Side-chain replacements in a minibinder against a HigA family antidote protein

The starting design is a helical minibinder of 76 residues, modelled against the addiction module antidote protein (HigA family) from Sphingobacteriaceae. All structures and binding effects described here are computational predictions, and none was measured experimentally.

Target sequence: MNVVKDRYGNDLKIKAFHVGEYLREEIEARGLIKKVVAEKIGILPTHLSEILNGKRSLSVKTAVKLEDVLDGISADYWLSLQMQFDIQETKQELALTE

Starting design: SGRMPPEDRELLRNVFKNNPGLLAMVKGEQSDAEKIKMFDSIYSQVFGVSPKEFRRQVKEGELSLDELVEVALEAQ

Backbone model:
């Protein structure tokens, strides 16, 4: 997303949320059971829980496997959300060490 | 009922004006599910609203998917 100015001429501050927040809402909207999703994509239910709670990153392999469970959403969608969140967190971390 | 404030509408319009790739995604015939997926990250990021809250606002009629599309098309 290109930089946008607010009505006062300041850079608009974009908030990125962990990919797990979007993934949790999608699983819930489809009425899917988290344990079943984890089994179908070949990861431990605890690993999926950690992703959904923002404690673990989504791997490229897992994102691709989610295409088989979450019909109509590409891996690119999830990975883009994660990338935006990781950029935000890294910028905040670097700002704290300055 | 379901109309966003003028200042929020203008801000969202500016986001689309400065991000033409997003405009290309809005065109064409779209289901509500497709509209939700297109806007949940954009609305979340622009207004600081979690995806859970965004989907609640849409479901409860506090936010109109048709208005979001309208704003995007106005930016063209």

Helix 1 of the binder lies along the target's N-terminal strands, with Leu11 against target Leu12, and Val15 and Asn18 against target Val4. Binder Asn18 and Asn19 both hydrogen bond to target Asn2. In helix 3, Lys37 meets target Ile73, while Asp40, Ser41 and Ser44 gather around target Tyr22, and Gln45 pairs its backbone with that of target Lys15. Binder Ser50 and Pro51 lie against target Phe17, and helix 4 presents Lys52 and Arg55 to the acidic patch of target Glu25 and Glu26.

Each step makes one or more replacements in the reference, the best design so far, and is compared with it. The starting design is the first reference.

Step 1. Val46Phe is predicted to impair binding. In the reference, this helix 3 valine only grazes target Leu12. A phenyl ring might seem able to extend that nonpolar contact, but the variant cannot be placed on the target with confidence. The ring may be too bulky for the space beside the target strand.

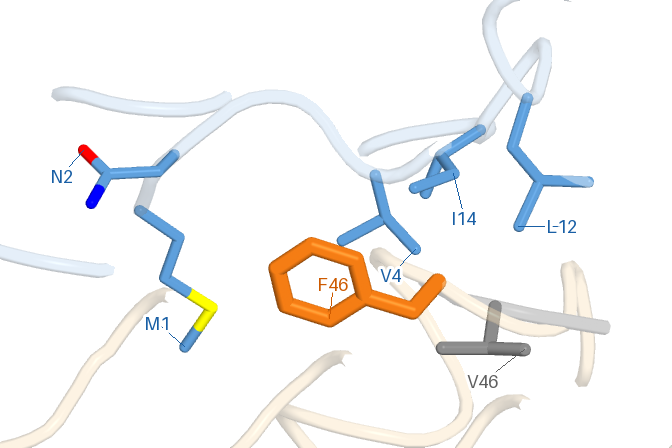
Binder Val46Phe, with the old side chain in gray, the new one in orange and target residues, including Val4, Leu12 and Ile14, in blue. Dashes in these pictures mark polar contacts in a single prediction; a bond that most other predictions lack is treated as absent in the text.

Step 2. Asn14Gly and Lys52Met together give a predicted loss. Binder Asn14, in helix 1, makes marginal contact with target Val4, and Lys52, in helix 4, rests against target Glu25. No reliable pose emerges for the variant. Glycine could loosen the helix, and methionine removes a positive charge beside an acidic surface, but the two effects cannot be separated.

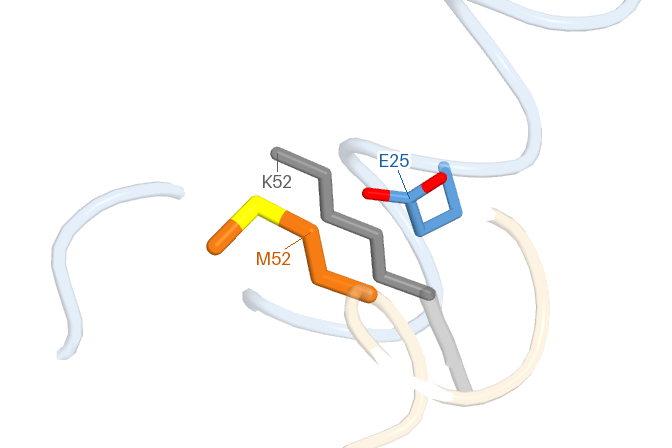
Binder Lys52Met beside target Glu25.

Step 3. Ser41Lys leaves predicted binding about the same. The serine, in helix 3, lies against target Tyr22. The variant's placement is uncertain, so the contacts do not explain why a long, charged side chain makes so little difference. The starting design remains the reference.

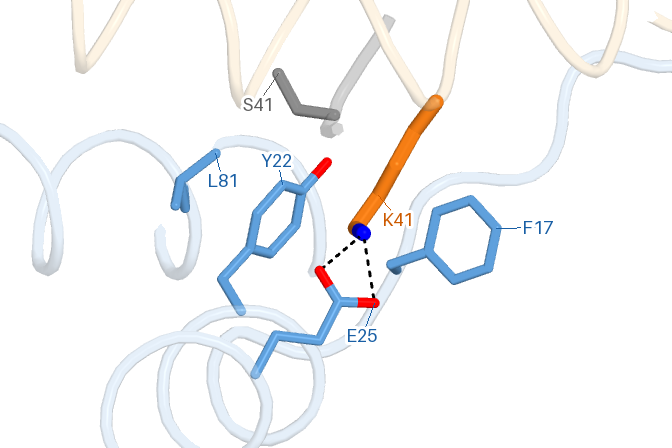
Binder Ser41Lys with target Phe17, Tyr22, Glu25 and Leu81.

Step 4. With Asp40Leu, the design is predicted to bind more tightly. The helix 3 aspartate sits against target Tyr22 and hydrogen bonds to target Tyr77. Leucine gives up that bond but keeps the Tyr22 contact, and elsewhere binder Arg55 gains a salt bridge to target Glu25. A nonpolar side chain probably suits this aromatic surface better than a carboxylate, which is costly to withdraw from water. This variant becomes the reference.

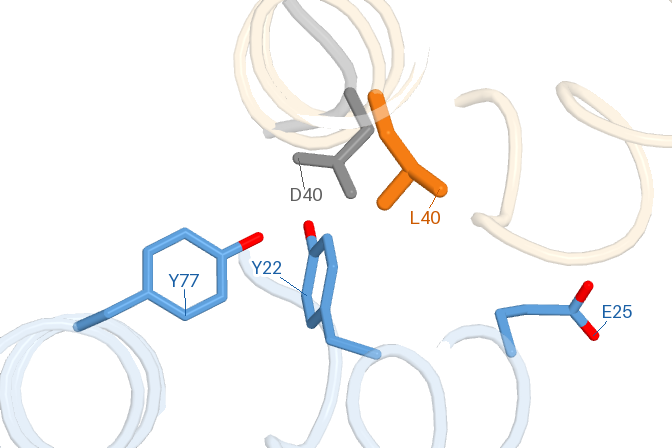
Binder Asp40Leu with target Tyr22, Glu25 and Tyr77.

Step 5. The predicted effect of Pro51Ser is strongly negative. At the start of helix 4, the proline ring fits against target Phe17, Glu21 and Tyr22, whereas the serine variant has no dependable binding mode. A small polar residue plausibly loses both this packing and the backbone rigidity of proline, with nothing to compensate.

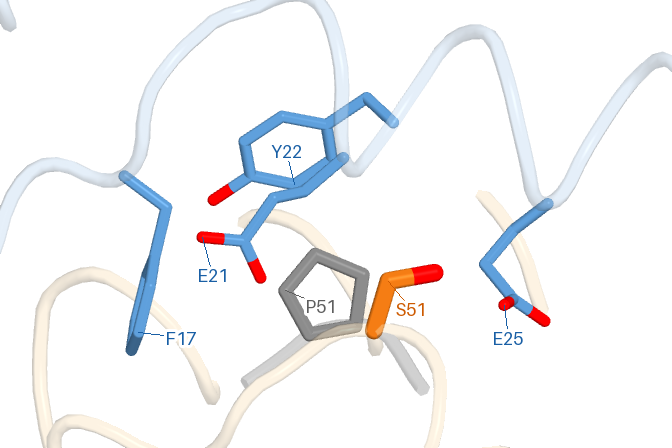
Binder Pro51Ser, laid onto the earlier design's pose, with target Phe17, Glu21, Tyr22 and Glu25.

Step 6. Ser41Glu has an essentially neutral predicted effect. In the current reference, the serine only brushes target Tyr22, Tyr77 and Leu81. Glutamate reaches target Met1 and Tyr77 and hydrogen bonds to the latter. Binder Asn18 also gains contacts with target Asp6 and Arg7, and binder Asn19 with target Val4. Additional contacts thus need not bring a predicted gain, and the replacement is not kept.

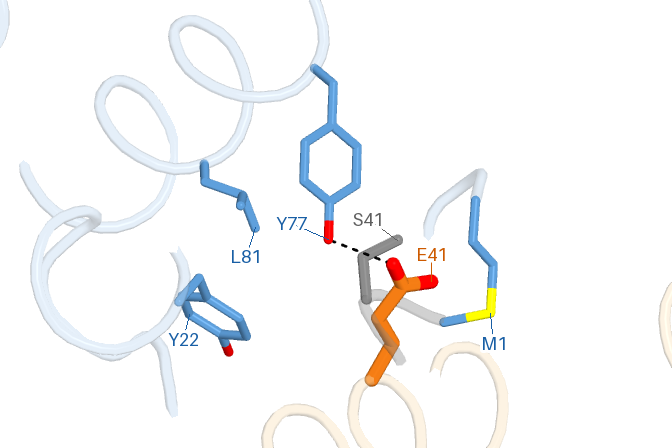
Binder Ser41Glu among target Met1, Tyr22, Tyr77 and Leu81.

Step 7. Ser44Val produces a large predicted loss. This helix 3 serine touches target Phe17 and hydrogen bonds to target Tyr22. Valine has no hydroxyl for that bond, and its branched side chain may crowd the two rings. Both explanations are inferences, since the variant's position on the target is unresolved.

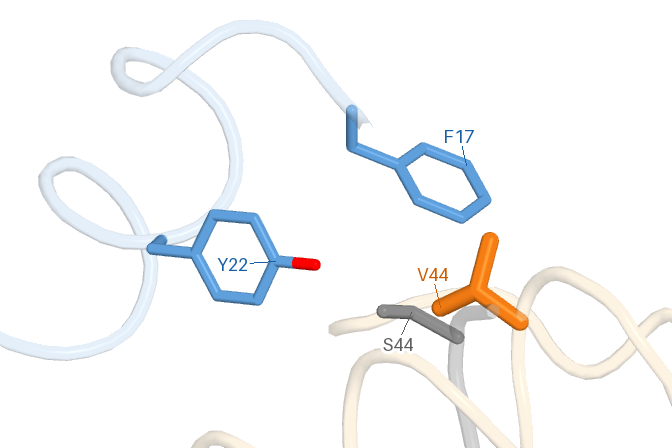
Binder Ser44Val next to target Phe17 and Tyr22.

Step 8. The variant combining Gln45Tyr and Arg55Tyr is predicted to bind more weakly. Binder Gln45 lies against target Ile14, pairs its backbone with target Lys15 and hydrogen bonds to target Gln84, while binder Arg55 forms a salt bridge with target Glu25. The new contacts cannot be assigned reliably. Loss of the charge pair, a poor fit of the ring at position 45, or both could be responsible.

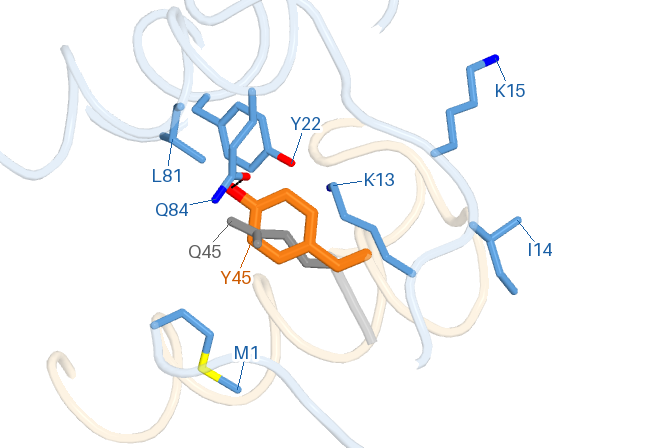
Binder Gln45Tyr with target residues including Ile14, Lys15 and Gln84.

Step 9. Asn19Met with Ser41Gly is predicted to improve binding greatly. In the loop after helix 1, Asn19 has only a faint contact with target Asn2, and methionine finds no consistent partner. Binder Ser41 skims target Tyr22, Tyr77 and Leu81, and glycine skims only Tyr22. These contacts do not explain the gain. Removing a side chain might let helix 3 settle against the aromatic surface, but neither replacement can be credited alone. Both enter the reference, alongside Leu40.

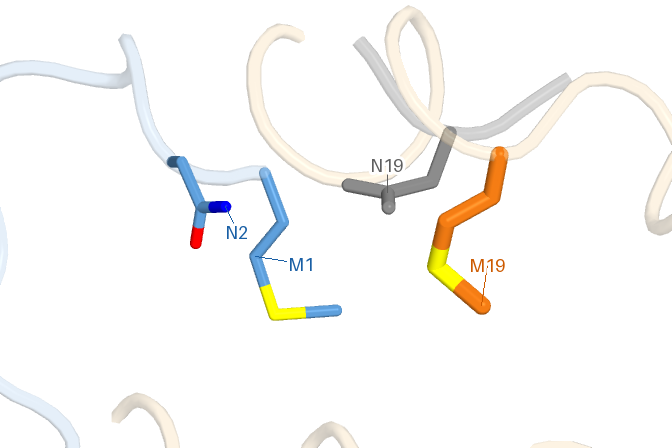
Binder Asn19Met near target Met1 and Asn2.

Step 10. For Leu40Ser with Val46Tyr, the predicted effect is strongly negative. Binder Leu40 covers part of target Tyr22, and Val46 lies at the edge of target Leu12. The variant adopts no well-defined pose. Serine would offer less nonpolar surface at position 40, and tyrosine may meet the same lack of room suggested for phenylalanine in step 1, although their shares of the loss are unknown.

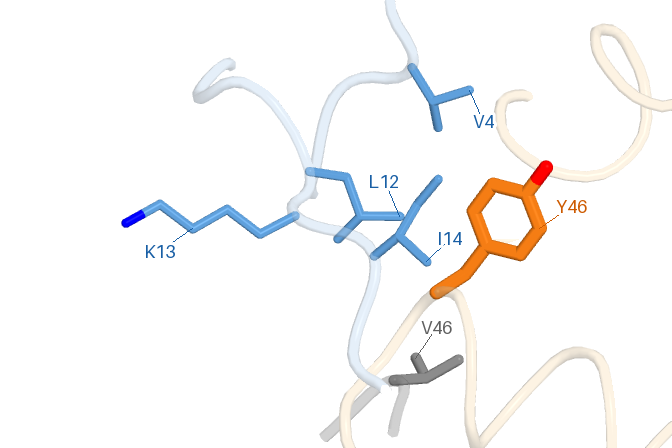
Binder Val46Tyr with target Val4, Leu12, Lys13 and Ile14.

Step 11. Leu11Tyr and Pro51Leu together are predicted to impair binding severely. They alter separate nonpolar contacts, that of binder Leu11 with target Leu12 and that of binder Pro51 with target Phe17, Glu21 and Tyr22. Either larger side chain could disturb the fit, and no trustworthy model of the complex is available to distinguish them.

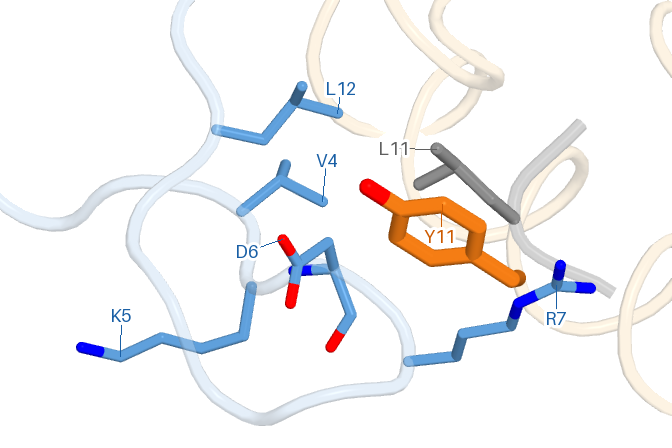
Binder Leu11Tyr with target Val4, Lys5, Asp6, Arg7 and Leu12.

Step 12. The Arg55Phe variant is predicted to bind much more weakly. In the reference, this helix 4 arginine lies along target Glu25 and forms a salt bridge with target Glu26. Where phenylalanine would sit is unclear, but it cannot pair with a carboxylate. The result suggests that this patch favors a positive charge, which is also consistent with step 8.

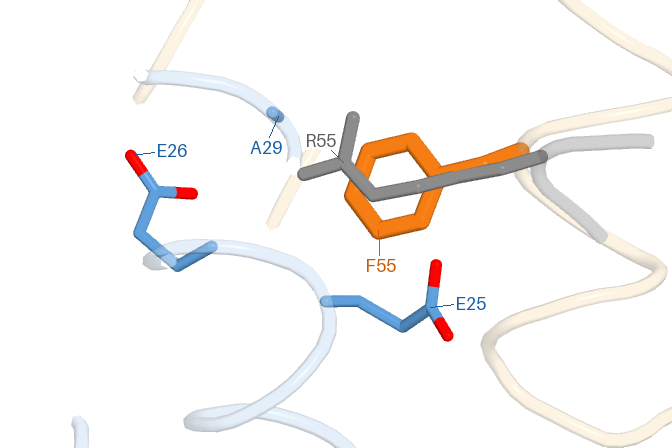
Binder Arg55Phe with target Glu25, Glu26 and Ala29.

Step 13. A large predicted loss follows from Gln45Val with Gly48Tyr. Binder Gln45 contacts target Ile14 and Lys15 and shares a backbone hydrogen bond with the latter. Gly48, in the following loop, lightly touches target Lys15 and Phe17. The variant cannot be positioned reliably. Valine may disturb the helix end that supports the backbone pairing, or tyrosine may strain or crowd the loop.

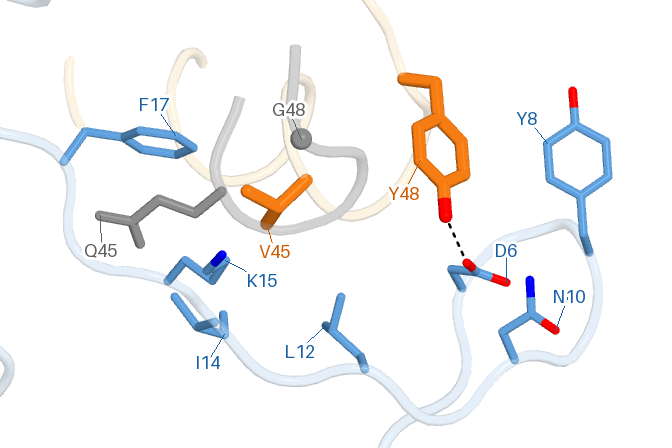
Binder Gln45Val and Gly48Tyr with target residues including Leu12, Ile14, Lys15 and Phe17.

Step 14. Leu11Tyr alone is predicted to impair binding greatly. The contact between binder Leu11 and target Leu12 gives way to an uncertain pose, perhaps because a larger ring with a polar tip fits poorly against the target's strands. This replacement is therefore enough for a large loss, and step 11 says little about Pro51Leu itself.

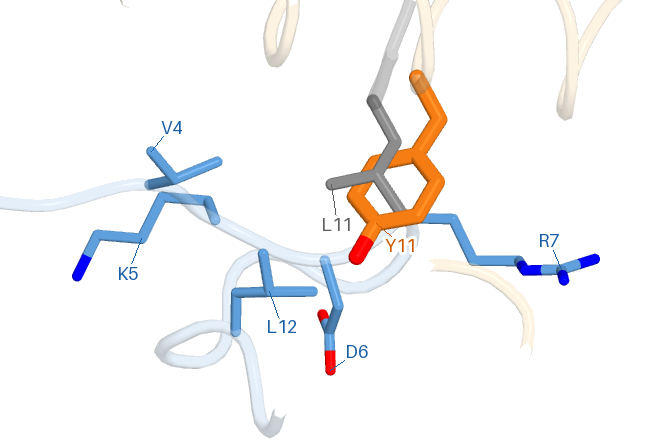
Binder Leu11Tyr beside target Leu12 and the target segment from Val4 to Arg7.

Step 15. With Asn14Leu and Ser50Met, the design is predicted to bind far more weakly. Leucine at position 14 makes the same glancing contact with target Val4 as asparagine. In the loop before helix 4, Met50 keeps the serine's contact with target Phe17 and adds target Glu21. Binder Asn18 gains target Val4 and binder Pro51 gains target Glu25, but binder Ser44 and Pro51 both lose Phe17. Methionine may displace its neighbours from that ring, though its effect is not isolated.

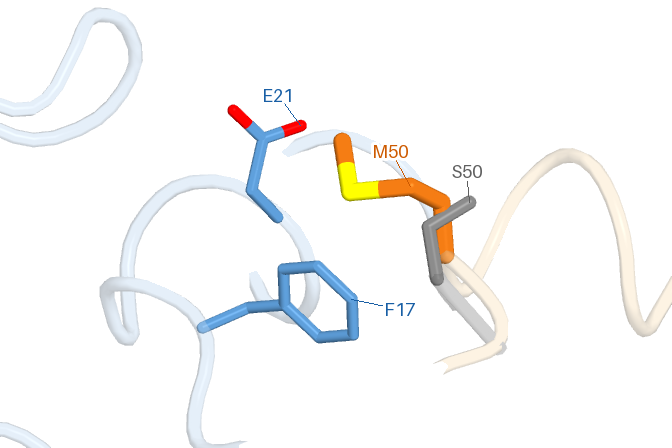
Binder Ser50Met with target Phe17 and Glu21.

Step 16. Lys37Leu with Pro51Lys gives a predicted gain. In helix 3, Lys37 hydrogen bonds to the backbone of target Gly72, whereas leucine nestles among target Tyr22, Ile73, Tyr77, Trp78 and Leu81. Lys51 exchanges the proline's contacts with target Phe17, Glu21 and Tyr22 for one with target Glu25, and the pose shifts. Binder Asn18 now meets target Val4, Met19 reaches target Ile14, and the backbone of Met25 hydrogen bonds to target Tyr77. Binder Leu40 leaves target Tyr22, and Ser44 loses both its Phe17 contact and its bond to Tyr22. Filling the hydrophobic pocket and placing a positive charge near a glutamate may together outweigh the loss of proline, unlike in step 5. Neither replacement is tested alone, and both are kept.

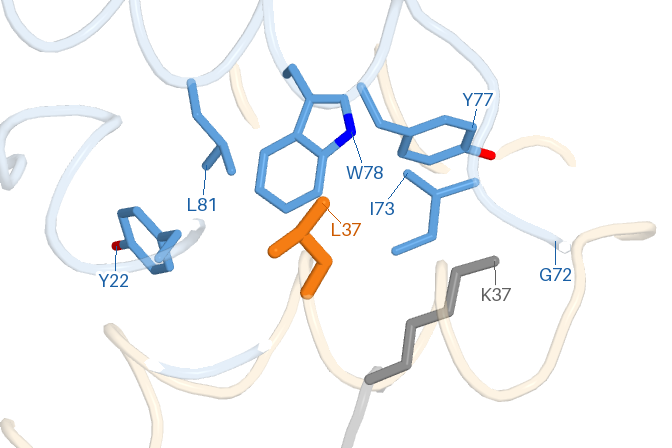
Binder Lys37Leu with target Tyr22, Gly72, Ile73, Tyr77, Trp78 and Leu81.

The best design overall is that of step 16, which carries Asn19Met, Lys37Leu, Asp40Leu, Ser41Gly and Pro51Lys. It is predicted to bind far more tightly than the starting design, and its interface is modelled with confidence.

Final design: SGRMPPEDRELLRNVFKNMPGLLAMVKGEQSDAEKILMFLGIYSQVFGVSKKEFRRQVKEGELSLDELVEVALEAQ

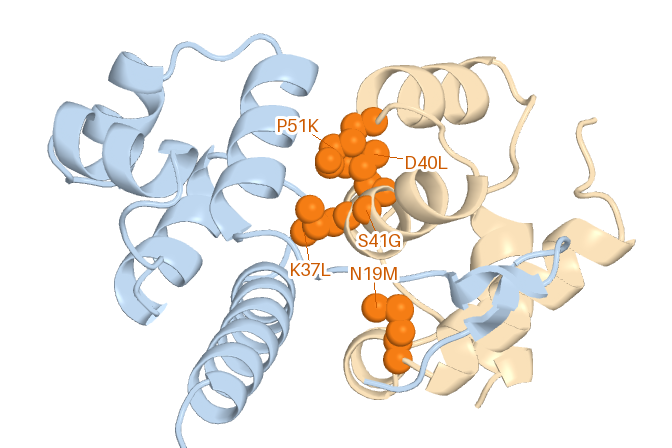
The whole final complex, with the target in pale blue, the binder in pale orange and side chains that differ from the start as orange spheres.

The predictions favor a binder that covers the target's aromatic patch around Tyr22, Tyr77 and Trp78 with nonpolar side chains. In the final pose, binder Leu37 is central, with Met25 and Met38 on target Tyr77 and Ala33 on target Ile73. Leucine is preferred to aspartate at binder position 40, at least in the earlier pose. Polar contacts line the rim, where binder Lys27 pairs with target Asp76, and Ser31 and Glu34 hydrogen bond to target Gly72 and Ser74, respectively.

Along the target's N-terminal region, the models favor aliphatic side chains of moderate size at binder positions 11, 15 and 46, with binder Gln45 bonded to the backbone of target Lys15 and binder Asp8 paired with target Arg7. Opposite target Glu25 and Glu26 they favor positive charge, most clearly binder Arg55. Binder Met19 with Gly41, and Leu37 with Lys51, are supported only as pairs.

The predictions argue against aromatic rings at binder positions 11, 46 and 55 and, in the earlier pose, against valine at 44 or serine at 51. A charged side chain at position 41 brings no predicted benefit, even when it adds contacts.